User: My target is a tetratricopeptide repeat protein from Frankiaceae: EVSTDLNNLALALQDLGRAGEALPLFQRALTIDEAVYGPDHPEVATALNNLALALQDLGRAGEALPLFQRALTIAEAVYGPDHP

My starting design is a 68-residue minibinder: MEIEELKEEVKEIFRELKRLAEKKGFNPSLYRFLASMENVIRRSYNEELLEFALEVLEKIADRLEKKS

The predicted pose of the binder on its target:
């Protein structure tokens, strides 16, 4: 699966301290996951967290925060109660 | 609540969620999400984010427990 391979490569780059190279790969993985699963799927939430962590590592926490929040919103909808 | 206490509470609910997820039948997507969120929690000092995370994770734990 292309999105999984992109995530794994990006995670490896991030572990090597190459978050700037990881960032576009995480973005591509997110775009693919959204297209394959839809915008509210738990795999999209994980992709959002990974992208946001790379942004944070690059000192762009303001851009990371809404992505973390979106990931939590998805997780609540998927794994939490059926109603508010 | 002090930020360090909030982080510890989120870590505790996170551990409980992993245990519940394994006990109730392994869900690979949930496990991957929790692993990624653990990294978020470890690195974050944003109180609003941690409070939201705690709220969401507690709701998920309650849901999983009720599926006993």
């Amino acid at each position: 699966e292309v999105s999984t391979d992109l995530n794994n490569l990006a995670l490896a780059l991030q572990d090597l301290g190459r978050a700037g190279e990881a960032l576009p790969l995480f973005q591509r993985a997110l775009t693919i996951d959204e297209a394959v699963y839809g915008p509210d799927h738990p795999e999209v939430a994980t992709a959002l967290n990974n992208l946001a962590l790379a942004l944070q590592d690059l000192g762009r926490a303001g851009e990371a925060l809404p992505l973390f929040q979106r990931a939590l919103t998805i997780a609540e909808a998927v794994y939490g109660p059926d109603h508010p | 609540m002090e930020i360090e206490e909030l982080k510890e509470e989120v870590k505790e609910i996170f551990r409980e969620l992993k245990r519940l997820a394994e006990k109730k039948g392994f869900n690979p997507s949930l496990y991957r999400f929790l692993a990624s969120m653990e990294n978020v929690i470890r690195r974050s000092y944003n109180e609003e984010l941690l409070e939201f995370a705690l709220e969401v994770l507690e709701k998920i734990a309650d849901r999983l427990e009720k599926k006993s």

How does it sit?

Reply: All structures and binding outcomes here are computed predictions, not measurements. The binder's second and third helices lay F33, M37, V40, L49 and V56 across a hydrophobic patch that includes target F68, L72 and A75. Around it, binder arginines and a lysine pair with acidic target residues.

User: Is the S29V, L30V, R32N variant worth pursuing?

Reply: No, it is predicted to bind worse. In helix 2, S29 hydrogen-bonds to target E43 and R32 forms a salt bridge with it. Their replacements do neither, which may explain the drop, while V30 still touches target Y79.

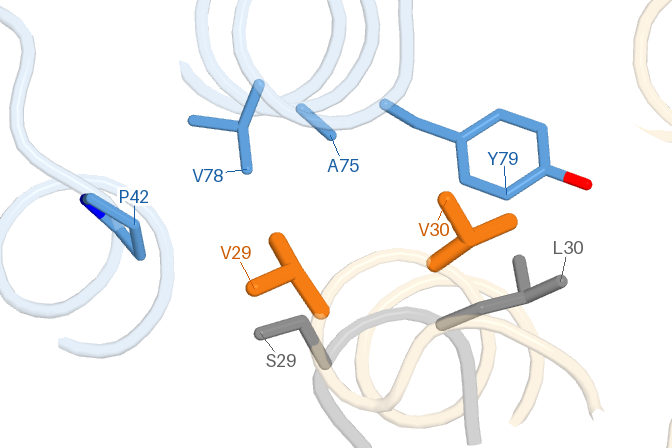
S29V and L30V near target P42 and Y79, old binder overlaid on the new pose, with old side chains gray, new ones orange and target residues blue. Each close-up shows one of several predicted models, with close polar atoms joined by dashes; some don't hold up in repeat predictions, and the text doesn't count them.

User: Would I41S with F52R compromise the binder's hold?

Reply: Unlikely; the predicted hold tightens, so both carry forward. In helix 3, R52 gives up phenylalanine's contact with target Q69, keeps target L72 and adds a salt bridge to target E76. That pairing plausibly helps, though I41S, away from the interface, may contribute.

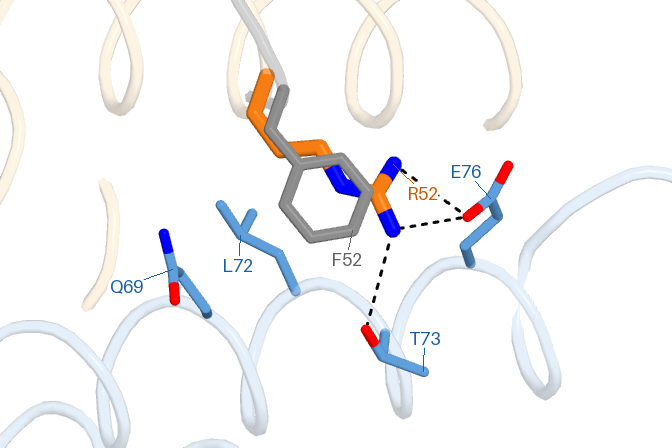
F52R beside target Q69, L72 and E76.

User: Would adding S29H, L30F and N39R bind less well than the best design so far?

Reply: No, modelled binding improves, and all three stay. H29 keeps the hydrogen bond to target E43 and leans on target H41, while F30 retains target Y79. R39 reaches target N50 with a hydrogen bond that the shorter asparagine lacks. This step cannot separate their contributions.

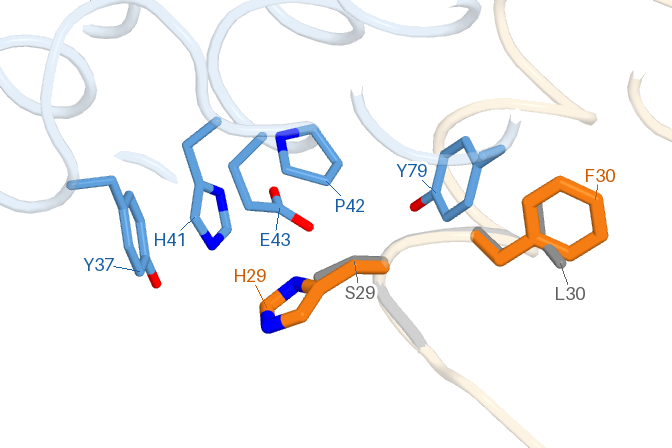
S29H and L30F near target H41, E43 and Y79.

User: Is V56H with I60F worth pursuing?

Reply: No, predicted binding is far worse. H56 loses valine's contact with target E76, and although F60 still meets target A75 and Y79, binder R63 loses hydrogen bonds to the target backbone. The bulkier rings may keep helix 3 from seating.

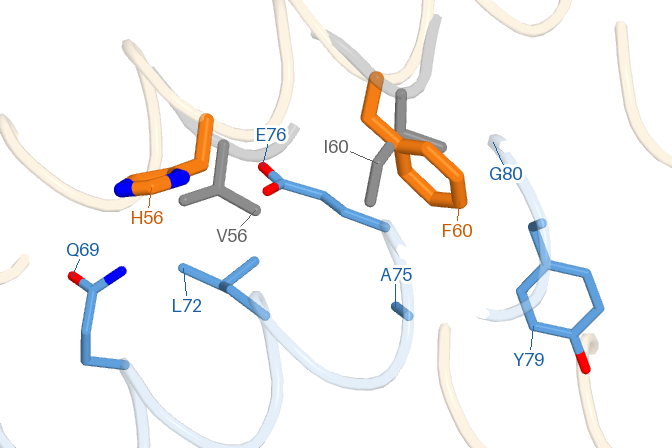
V56H and I60F near target L72, E76 and Y79, old binder overlaid on the new pose.

User: Would R43K loosen the hold?

Reply: Unlikely; the computed hold is about the same, and R43 stays. Lysine likewise rests on target L53 and adds a salt bridge to target D57, without evident benefit.

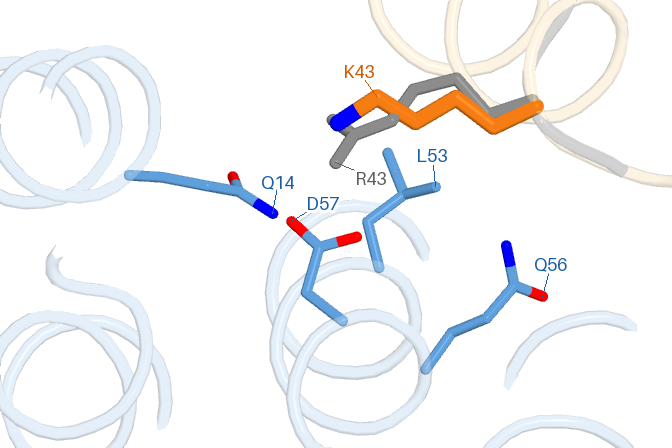
R43K beside target L53 and D57.

User: Would V40I with R43Y bind less well?

Reply: Yes, far less well in the prediction. I40 keeps valine's target partners, N49, L53 and F68, while Y43 trades target L53 for a backbone hydrogen bond with target Q56. Binder S36 and I60 also lose contacts, so added bulk may shift the fit.

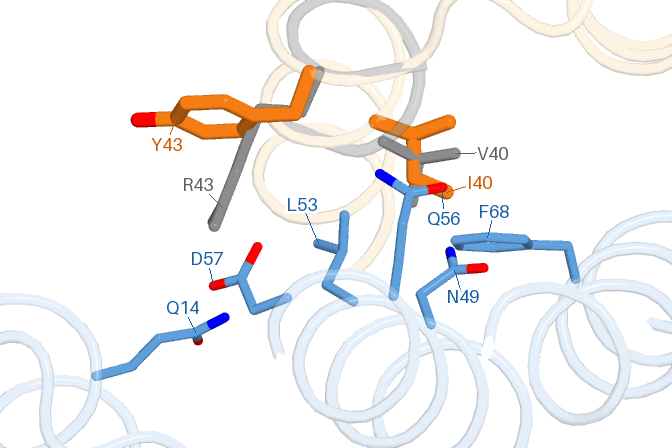
V40I and R43Y near target L53, Q56 and F68.

User: Is E48Y with L49N worth taking further?

Reply: No, expect weaker binding. Binder position 48 has no lasting target contact either way, but L49 nestles against target L65 and F68, which asparagine only grazes. A polar amide probably suits this greasy spot poorly.

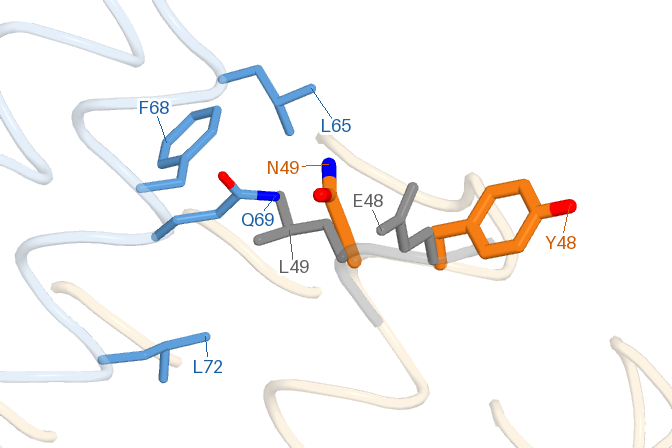
E48Y and L49N near target L65 and F68.

User: Would S44A, L49S and R52Q compromise the hold?

Reply: Yes, the modelled hold weakens. S49 keeps target F68 but loses target L65, and Q52 forfeits the salt bridge to target E76. Either loss could matter, and A44, in the binder's loop, only brushes target Q56.

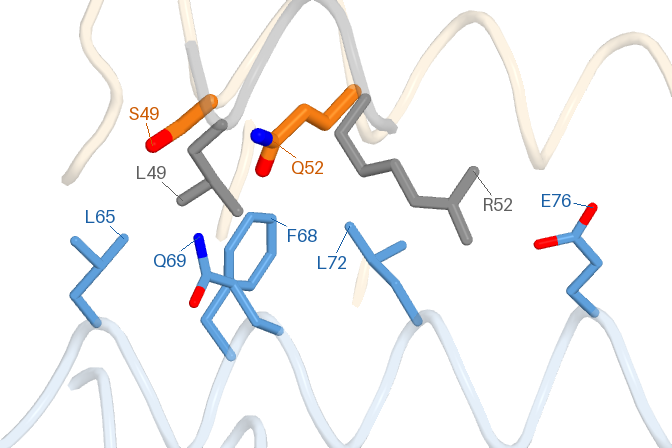
L49S and R52Q near target L65, F68 and E76.

User: Would F33V bind less well than the best design so far?

Reply: Yes, predicted binding falls sharply. The F33 ring reaches from helix 2 to target A45 and A75, whose small side chains presumably leave a hollow. Valine keeps the backbone hydrogen bond with target T46 but misses both alanines, touching target P42 instead.

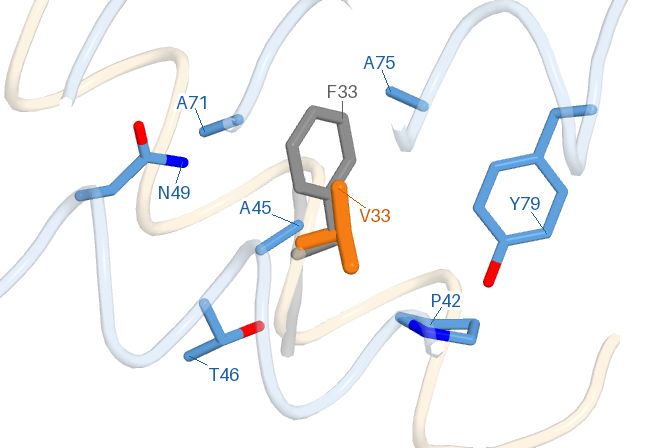
F33V among target P42, A45, T46 and A75.

User: Is F30W with R43M worth pursuing?

Reply: No, computed binding is worse. W30 still lies against target Y79 but loses the backbone hydrogen bond to it, perhaps because the larger ring sits differently. M43 keeps target L53 and gains a backbone hydrogen bond with target Q56.

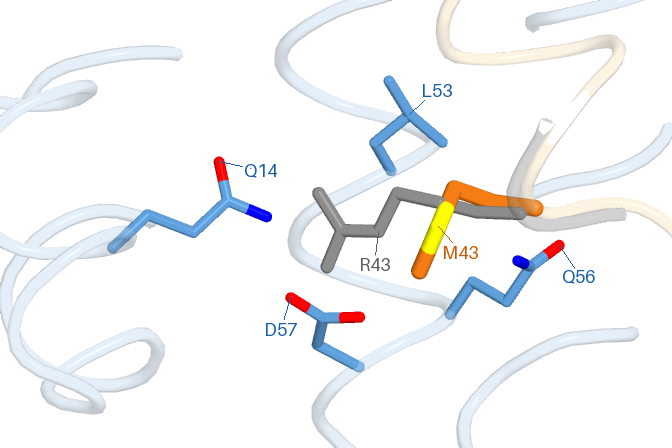
R43M beside target L53 and Q56.

User: Would F30Q with L49M weaken the grip?

Reply: Yes, the predicted loss is large. Q30 touches target Y79 and hydrogen-bonds to target H83, but the backbone bond with Y79 goes, as do binder R63's bonds to the target backbone. M49 keeps leucine's partners, so losing the ring seems the likelier cause.

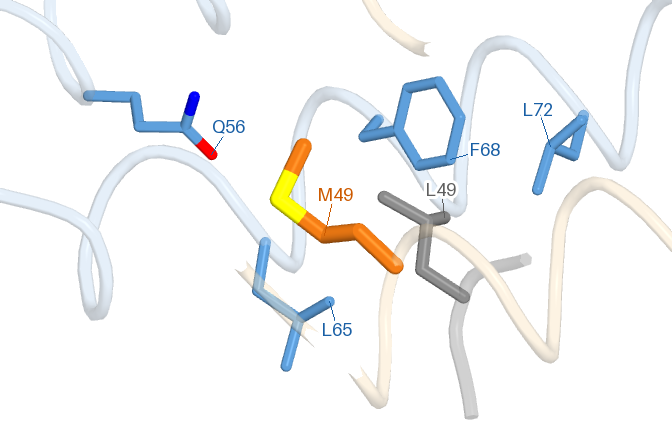
L49M beside target L65 and F68.

User: Would F14L bind less well?

Reply: No, it is predicted to bind better and carries forward. Neither side chain at this helix 1 position steadily touches the target, so contacts do not explain the gain.

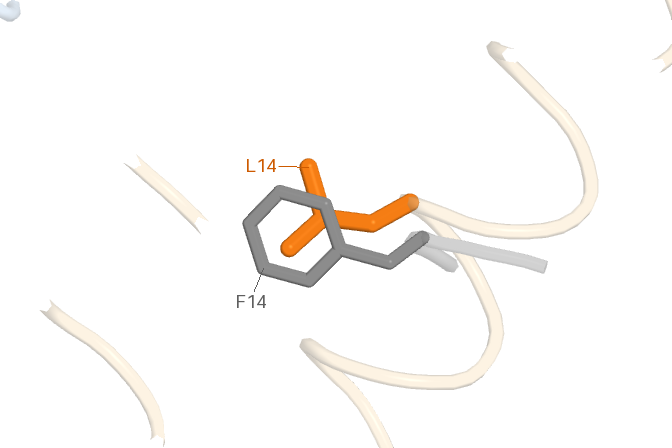
F14L, with no target residue close enough to draw.

User: Is the F33T, N46Q, R63Q variant worth pursuing?

Reply: No, its predicted binding is far worse, and it cannot be placed reliably. The mutations remove the ring on target A45 and A75, a loop asparagine grazing target L65, and the arginine bonded to target G80. Given F33V, the missing ring is a reasonable suspect.

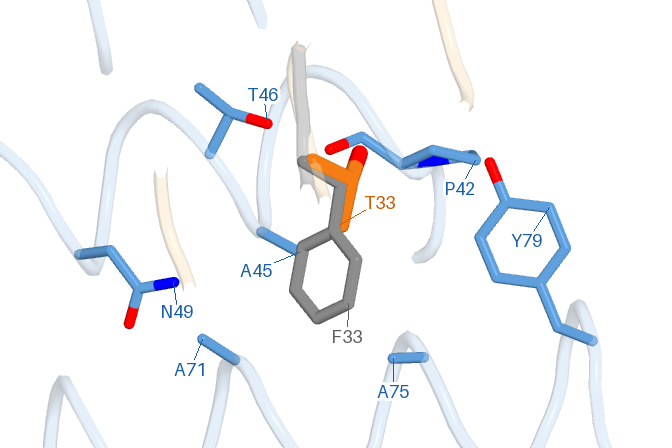
F33T near target A45 and A75, with the variant overlaid on the earlier pose.

User: Would R43K, L49M and V56P compromise the hold?

Reply: Yes, expect a weaker hold. K43 pairs with target D15 instead of D57, M49 loses target L65, and P56 loses target E76. Proline may also distort helix 3, since it cannot donate a backbone hydrogen bond.

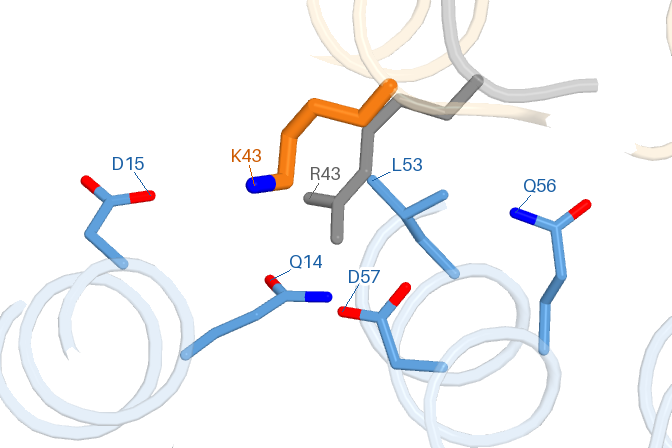
R43K near target D15, L53 and D57.

User: Would E4P with F26M bind less well?

Reply: No, modelled binding improves, and both are kept. From a binder loop, flexible M26 reaches target Y79, whereas phenylalanine has no lasting contact. That may help, though P4, off the interface in helix 1, could share the credit.

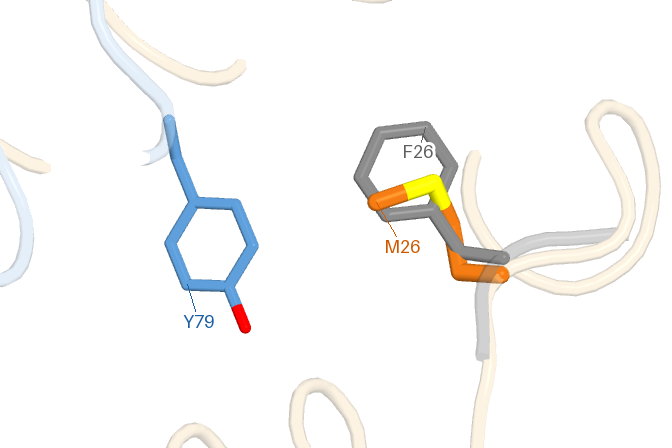
F26M beside target Y79.

User: Is the F33L, V40A, S44K variant worth taking further?

Reply: No, computed binding is much worse. L33 still reaches target A45 and A75, and K44 engages target Q56, but A40 loses target N49 and L53. The smaller side chains probably underfill the center of the interface.

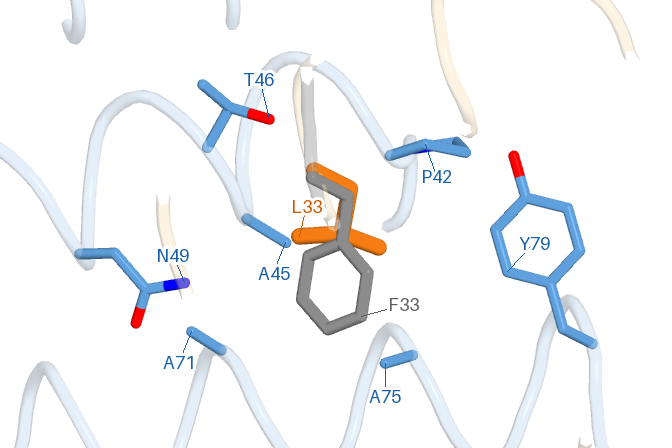
F33L among target A45, A75 and Y79.

User: Would F30L with A53S loosen the hold?

Reply: Yes, the predicted hold weakens. L30 stays on target Y79 and even gains a backbone hydrogen bond, but binder M26 loses that tyrosine. S53 puts a hydroxyl beside hydrophobic target L72, another possible cost.

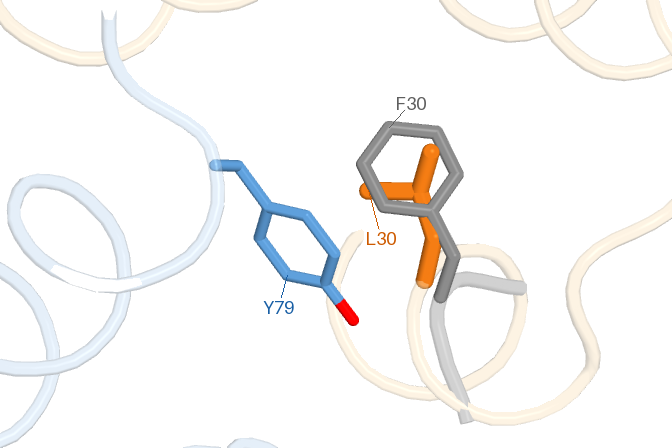
F30L beside target Y79.

User: Would R43M alone bind less well?

Reply: No, it is predicted to bind about as well, and R43 stays. Methionine keeps target L53 and Q56 but drops the salt bridge to target D57, which therefore looks dispensable. This points toward F30W in the earlier paired step, although the background differs.

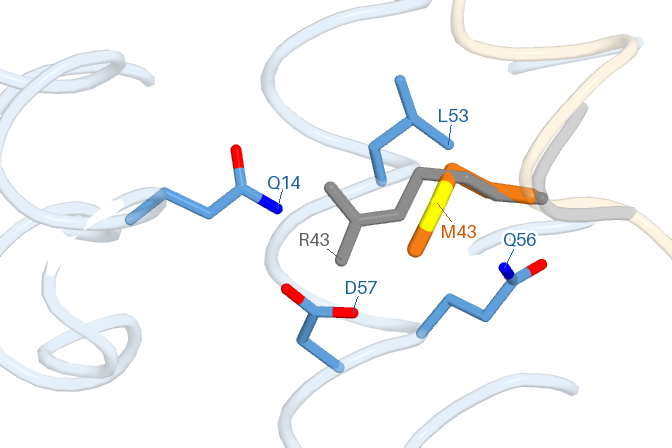
R43M near target L53, Q56 and D57.

User: Which design is best overall, and what does this target want?

Reply: The best combines E4P, F14L, F26M, S29H, L30F, N39R, I41S and F52R, and is predicted to bind far better than the start, with a confidently modelled interface: MEIPELKEEVKEILRELKRLAEKKGMNPHFYRFLASMERVSRRSYNEELLERALEVLEKIADRLEKKS

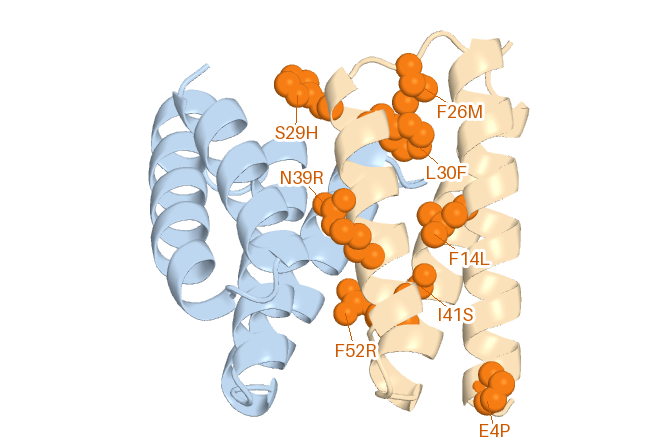
The final complex, target pale blue and binder pale orange, with changed side chains as orange spheres.

The predictions favor a closely fitted hydrophobic center. The clearest case is binder F33 against target A45 and A75. Combined mutations also suggest keeping binder V40 and L49 on target F68, binder A53 and V56 on target L72, and binder M26, F30 and I60 around target Y79.

At the rim, they favor hydrogen-bond donors and positive charges: binder H29 and R32 for target E43, binder R39 for target N50, binder R52 for target E76, and binder R63 for the backbone of target G80. Binder position 43 accepts arginine, lysine or methionine, all long, flexible chains that lie on target L53.

They disfavor shrinking binder F33 and, less certainly because the mutations come in groups, polar residues at binder position 49, resizing position 40, rings at positions 56 and 60, and giving up the bonds to target E43.